User: The target is an SRPBCC domain-containing protein from Eubacteriales.

Target sequence: MAYAEKTVFIERQVTEVFQFVLDGENNKLWRPTVKDIKRMEDKPVGVGTVFIQGMNGPNGMRINADYEIIECDMDKKIVFKVLNGPSLPIGTFSFETQDKGTKVTFSMNEASVIDPARDHHLQKVVDALTGLKEYLESRE

Starting minibinder: VSRRRRVVEIPFRTLSGRDLTYRFTIRDGRPESVDAADIADDPDSPDARRLMAKVRARLRRER

Folding the sequences together gives this model.
């Protein structure tokens, strides 16, 4: 299984951090590669919610990176699956109250893949979590 | 005005030997989108560069 994870500590309350991450339209605020994103249906976000996400690609191409929320444990865990192949990794955000803030772990896995180059790529994905910490801690 | 939209599949073998197929959408002879989320977050990887070279070659043939 290809795998990577990153953990950060965010000096914000767990409900604030969780709700910010749950709303995928916020991804453009902290993930620098996100060009545009919208919720497919105008309904409260939860299990089954699909986000239509585009990322900036070379030569002006839009990279399709849609995803679906497949698990949602309020203030504890969000799991999503990438919908545009051929690479279809699963992403997990885990949240834990720690002291006066939130410990966030972002992990990515891709079943049936054993490849150090794939682990390295997934590590670049989860490393974006530093941007989440910076964004949330900078706003008032 | 032509609104021709085509999906083009590019067979690709990763350096580790995985066989994948990437899907591109071309509209009016120009690239519109690609299903390759991993490229956005790691565009400098050897496989990402090799894929983009194949994309550029394919787009030249579509002119």
């Amino acid at each position: 299984m290809a795998y990577a994870e990153k953990t950060v500590f965010i000096e914000r309350q767990v409900t604030e951090v969780f709700q910010f991450v749950l709303d995928g339209e916020n991804n453009k605020l902290w993930r620098p590669t996100v060009k545009d994103i919208k919720r497919m249906e105008d309904k409260p976000v939860g299990v089954g919610t699909v986000f239509i996400q585009g990322m900036n690609g070379p030569n002006g191409m839009r990279i399709n990176a849609d995803y679906e929320i497949i698990e949602c444990d309020m203030d504890k865990k969000i799991v999503f699956k990438v919908l545009n192949g051929p690479s279809l990794p699963i992403g997990t955000f885990s949240f834990e109250t720690q002291d006066k803030g939130t410990k966030v772990t972002f992990s990515m896995n891709e079943a049936s893949v054993i490849d150090p180059a794939r682990d390295h790529h997934l590590q670049k994905v989860v490393d974006a979590l530093t941007g989440l910490k910076e964004y949330l801690e900078s706003r008032e | 005005v032509s609104r021709r939209r085509r999906v083009v599949e590019i067979p690709f073998r990763t350096l580790s030997g995985r066989d994948l197929t990437y899907r591109f959408t071309i509209r009016d002879g120009r690239p519109e989108s690609v299903d390759a989320a991993d490229i956005a977050d790691d565009p400098d990887s050897p496989d990402a560069r090799r894929l983009m070279a194949k994309v550029r070659a394919r787009l030249r043939r579509e002119r």

All structures and binding effects here are predictions, with no binder made or measured. What does D38G+A40E do in the first trial?

Advisor: The modelled interaction stays about as strong, so the starting design remains the template, the best so far. Binder D38 rests against target H121 and hydrogen-bonds to it through the backbone, whereas G38 bonds to target R118. A40 touches target M55, but E40 finds no steady partner. Elsewhere the binder gains contacts with target G85 and P58 and loses those with K124 and V125, so gains and losses may cancel.

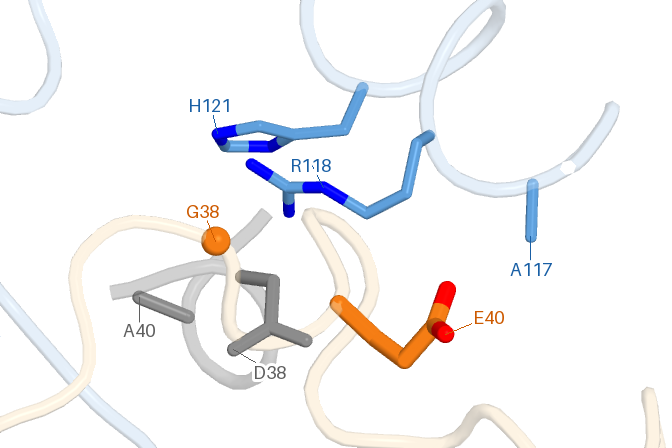
D38G+A40E near target A117, R118 and H121, with the old binder overlaid on the new pose, old side chains in gray, new ones in orange and target residues in blue. These views use one predicted model apiece and draw its polar contacts as dashes; a bond that most other predictions lack is treated as absent in the text.

User: What about S16Y+S33A?

Advisor: This pair is predicted to destabilize the complex. In a binder loop, S16 hydrogen-bonds to target D115, while Y16 leans on target A117 instead. On the binder's third strand, S33 lies against target R62 and bonds to N64, but A33 only grazes them. Losing either serine hydroxyl could explain the cost.

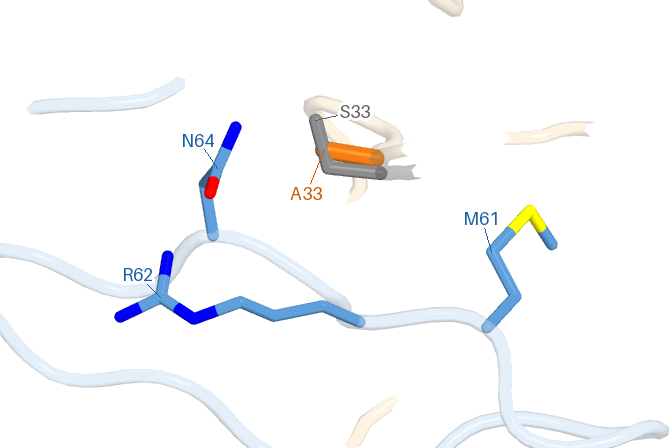
S33A beside target M61, R62 and N64.

User: And S16N+S33H at the same positions?

Advisor: The modelled interaction gets much weaker. Yet binder N16 keeps the hydrogen bond to target D115, and H33 bonds to both target R62 and N64. The contacts do not explain the drop, and neither change can be singled out.

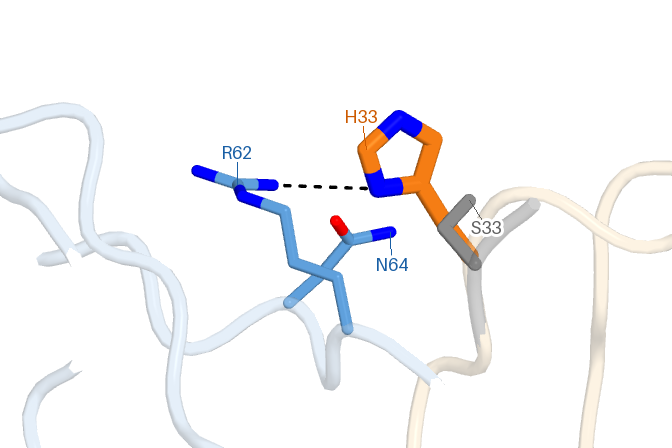
S33H with target R62 and N64.

User: How does Y22W+D42Y fare?

Advisor: It is expected to reduce affinity. Y22, on the binder's second strand, sits against target P86, and the larger tryptophan holds no lasting contact. In the loop after the third strand, D42 gives up its salt bridge to target K124, and Y42 meets target P58 and I63. That new nonpolar contact apparently fails to repay the losses.

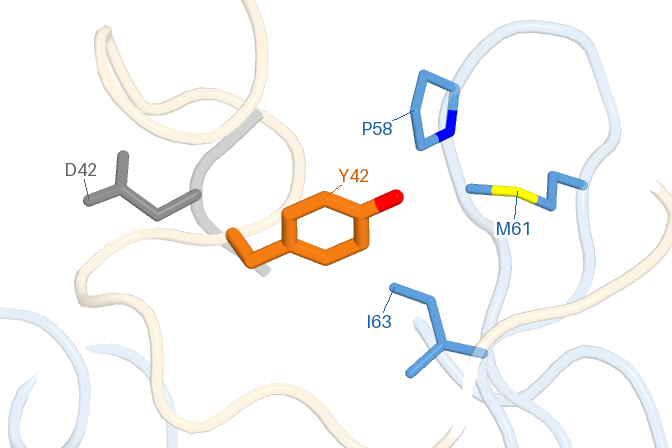
D42Y near target P58, M61 and I63, with the old binder superimposed on the new pose.

User: What happens with A53R+R63Q?

Advisor: Predicted affinity is essentially unchanged, and the template stays. Binder position 53 is in the helix and 63 ends the chain. Neither engages the target steadily before or after, which probably explains the indifference.

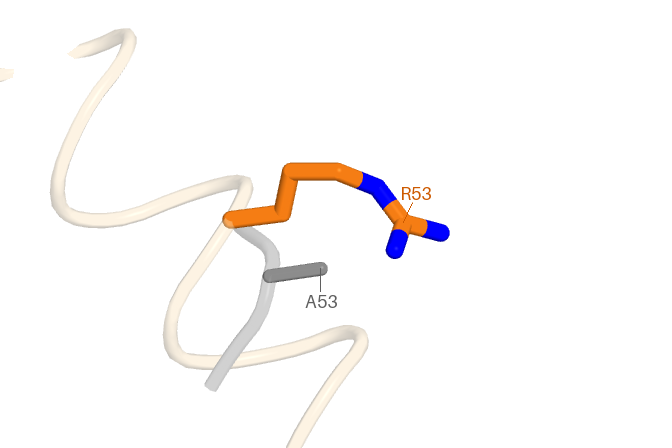
A53R, with no target residue near enough to draw.

User: And D38L+R56K?

Advisor: The complex is predicted to be about as stable, so neither change is kept. Binder L38 retains the hydrogen bond to target H121, which uses the backbone and so needs no aspartate. In the binder's helix, K56 preserves the positive charge and only brushes target N59, as R56 does.

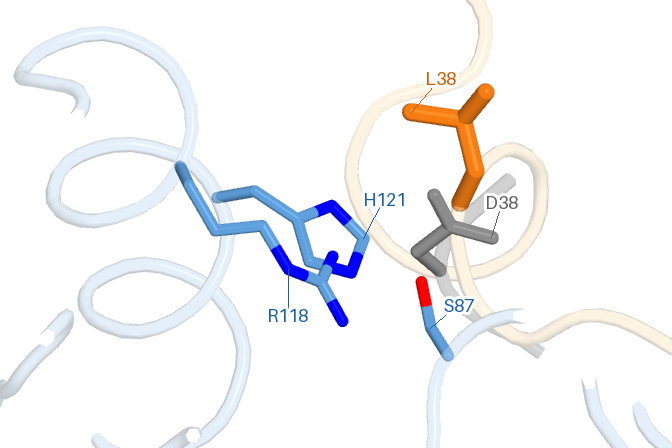
D38L among target S87, R118 and H121.

User: What does T21V+R30E do?

Advisor: It is expected to enhance affinity, and this design becomes the template. Binder position 21, on the second strand, only skims target P86 with either residue, and position 30, on the third, has no steady target partner. Elsewhere, binder P43 gains contact with target P58, and D38 loses its backbone bond to target H121. The contacts offer no clear explanation. Valine's preference for strands or the shift in charge might help, but the trial does not separate them.

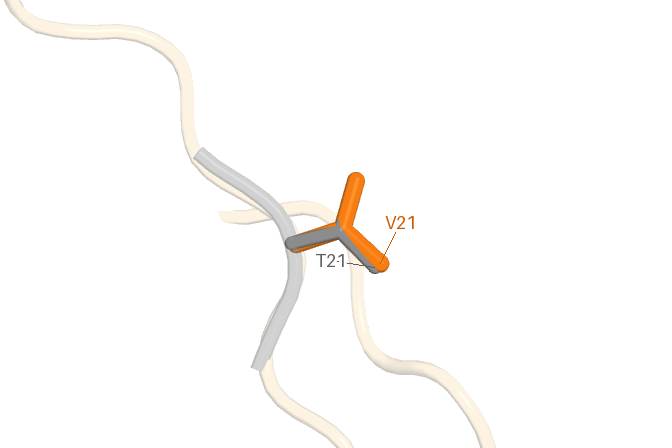
T21V, with no target residue within drawing range.

User: What comes of D38G+R56E?

Advisor: The modelled interaction gets weaker. In this template, binder D38 touches and hydrogen-bonds to target S87, while G38 only grazes target R118 and H121. E56 loses the faint contact with target N59. Binder R18 also loses contact with target D115, though it escapes the like charge of R118. Since D38G was also part of a neutral pair, the cost may depend on this template's loop arrangement or come from R56E.

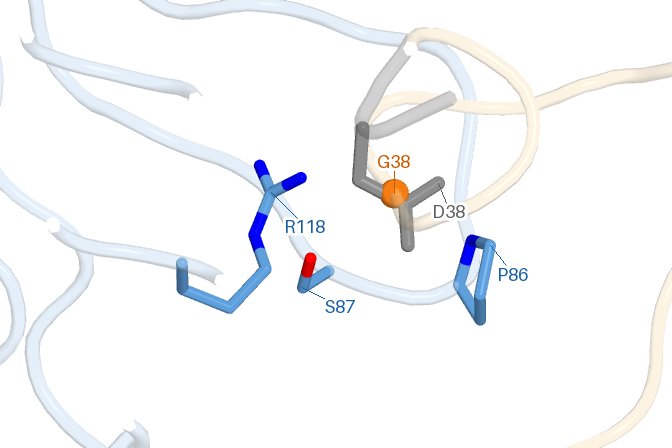
D38G near target P86, S87 and R118.

User: How about P31E+A40L?

Advisor: Together they are predicted to destabilize the complex. On the binder's third strand, P31 hardly reaches target M61, whereas E31 lies against it. In the loop, A40 touches target M55 and I63, and L40 keeps only I63. A charged carboxylate may be a poor neighbour for the nonpolar methionine.

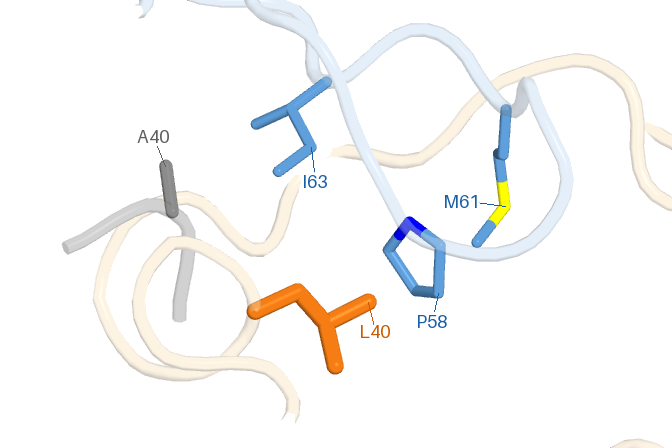
A40L by target P58, M61 and I63, with the old binder laid over the new pose.

User: And P31I+A40L?

Advisor: This version is predicted to stabilize the complex, and both changes enter the template. Binder I31 settles against target M61, while binder F24 loses that contact, and L40 moves to target P58. Binder A36 gains a backbone hydrogen bond with target N64, and D38 a salt bridge with target R118.

Only position 31 differs from the previous trial, so the predictions favor isoleucine over glutamate there, plausibly because a hydrophobic, strand-friendly side chain suits the methionine. Whether A40L itself helps remains unknown.

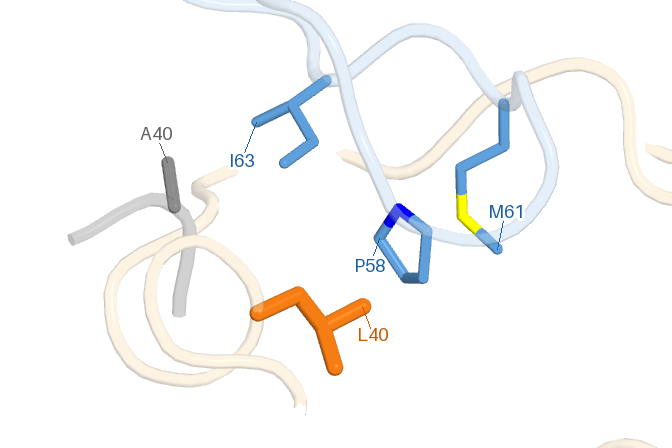
A40L by target P58, M61 and I63, with the old binder overlaid on this trial's pose.

User: What is the effect of A36S+L40R?

Advisor: The pair is expected to reduce affinity. Binder A36 bonds to the backbone of target N64 and nestles against N84 and G85, but S36 makes only glancing contacts. R40 reaches target T33, M55 and I63 and hydrogen-bonds to H121, and binder R18 gains a salt bridge to target D115. These additions may not make up for the lost backbone pairing, or for placing a charge among nonpolar side chains.

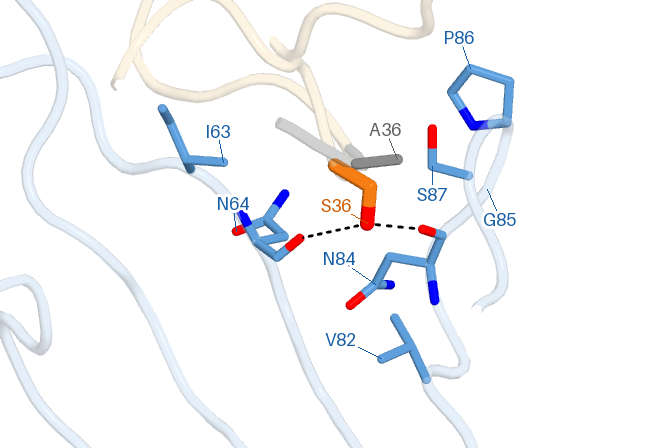
A36S amid target residues including N64, N84, G85 and P86.

User: How does I31L+D38Q compare with the template?

Advisor: The modelled interaction gets far weaker. Binder L31 still touches target M61, but neutral Q38 cannot keep the salt bridge to target R118. Binder F24 regains target M61, while P43 leaves target P58. Losing the charge pair is a plausible cause, and it fits D38L being tolerated before that bridge formed, although leucine's different shape at 31 could also matter.

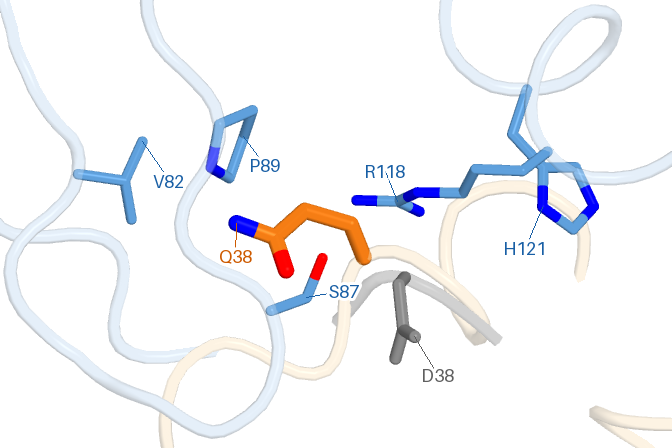
D38Q with nearby target residues, including S87, R118 and H121.

User: What about Y22W+V34Q?

Advisor: It is predicted to destabilize the complex severely, and no reliable pose emerges, so the new contacts are unknown. In the template, binder Y22 meets target P86, while V34 rests on target M61 and I63 and pairs with the backbone of R62 and N64. A polar glutamine may disrupt this hydrophobic centre, but Y22W also appeared in an earlier unfavorable pair.

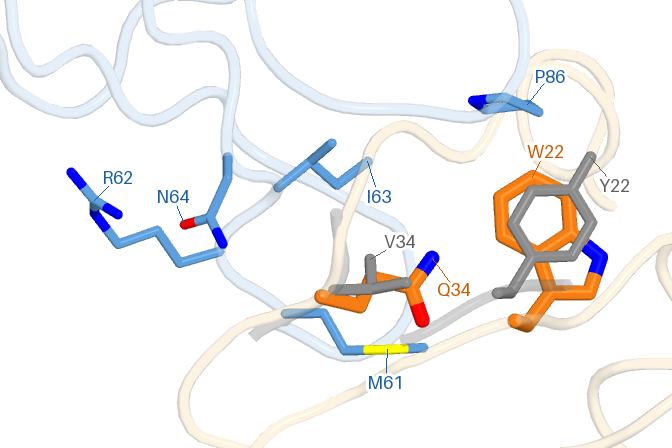
Y22W+V34Q with target M61, R62, I63, N64 and P86.

User: And R18E+D35N?

Advisor: These changes are expected to reduce affinity. Binder R18, on the second strand, touches target V113 and sits near the like-charged R118. E18 forms a salt bridge with that arginine but approaches target D115, seemingly trading one repulsion for another. Binder N35 keeps the aspartate's contacts with target N64 and N84. Nearby, binder A36 loses its backbone bond to target N64 and L40 leaves target P58, which may add to the cost.

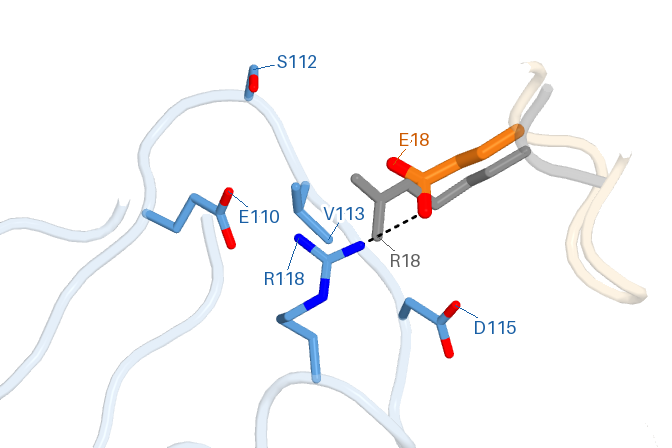
R18E near target residues including V113, D115 and R118.

User: What does S33Q+V34F give?

Advisor: A much weaker modelled interaction. Binder Q33 touches target N64 but lacks the serine's hydrogen bond to it and its contact with R62. F34 still covers target M61 and I63, yet loses its backbone bond to R62. Binder E32 and A36 lose their backbone bonds too, and a salt bridge gained between binder D42 and target K124 does not rescue the design. The bulkier side chains probably pry the paired strands apart.

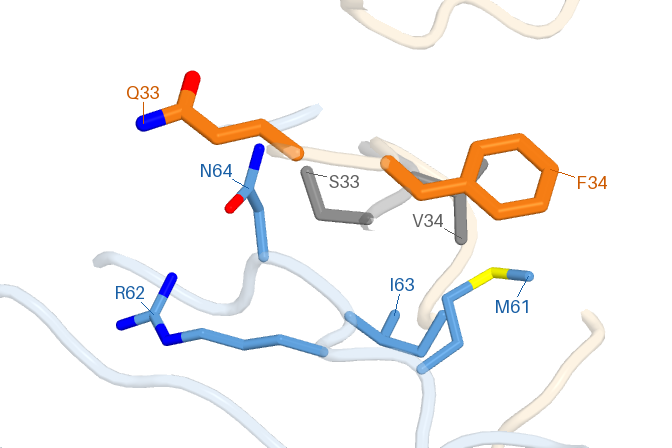
S33Q+V34F along target M61, R62, I63 and N64.

User: How does A36G+I39F turn out?

Advisor: The modelled interaction gets stronger, making this the template. Binder G36 keeps the backbone bond to target N64 while shedding the alanine's contacts with N84 and G85. I39 has no steady target partner, and F39 only brushes target H121. Binder F24 returns to target M61, whereas L40 leaves target P58 and D41 loses a hydrogen bond to target H121. Glycine may let the loop turn more easily, but the contacts do not clearly account for the gain.

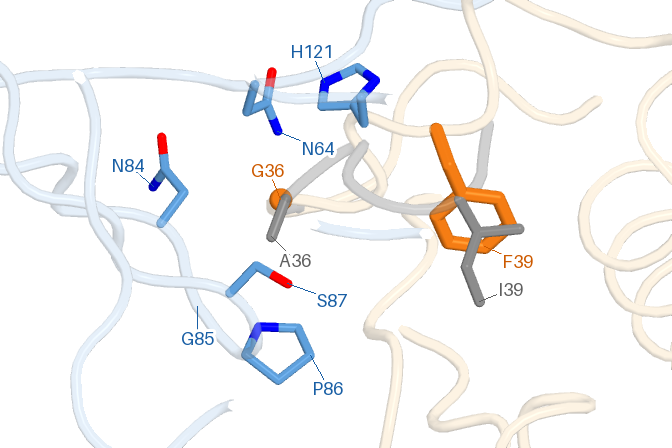
A36G+I39F near target residues including N64, N84, G85 and H121.

User: And A37S+D38E?

Advisor: That combination is predicted to destabilize the complex. Binder position 37 only grazes target I63 either way. E38 keeps the salt bridge to target R118 but loses the aspartate's hydrogen bond and contact with H121. Binder D41 trades its salt bridge with target K124 for contact with H121, and G36 gains a backbone bond to target G85. The longer acid may fit this loop less well, though A37S could contribute.

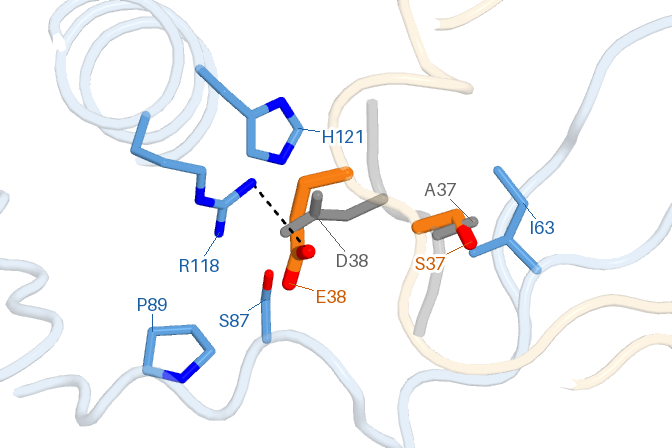
A37S+D38E with target I63, S87, P89, R118 and H121.

User: Which design comes out best, and what does this target want from a binder?

Advisor: The best carries T21V+R30E+P31I+A36G+I39F+A40L. Its modelled interaction is far stronger than the starting design's, and its interface is confidently predicted.

Final sequence: VSRRRRVVEIPFRTLSGRDLVYRFTIRDGEIESVDGADFLDDPDSPDARRLMAKVRARLRRER

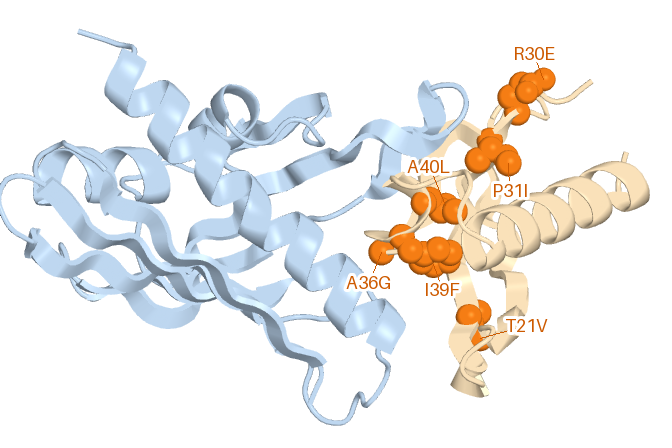
The whole final complex, with the target in pale blue, the binder in pale orange and side chains that differ from the start as orange spheres.

The predictions favor a binder whose backbone at 32, 34 and 36 pairs with target R62 and N64. Along that stretch they favor a small polar S33, a compact hydrophobic V34 over target M61 and I63, a hydrogen-bonding D35 and a very small residue at 36. Binder I31, F24 and M52 give target M61 nonpolar neighbours, and L20 and Y22 cover target P86. Around this core, binder S16 bonds to target D115, the short acid D38 engages target R118 and H121, and D41 pairs with target K124.

The predictions disfavor glutamate at binder position 31 relative to isoleucine. Less certainly, because the changes came in pairs, they argue against replacing S16 or S33, placing a bulky or polar residue at 34, using tryptophan at 22, and neutralizing or lengthening D38 once its salt bridge has formed.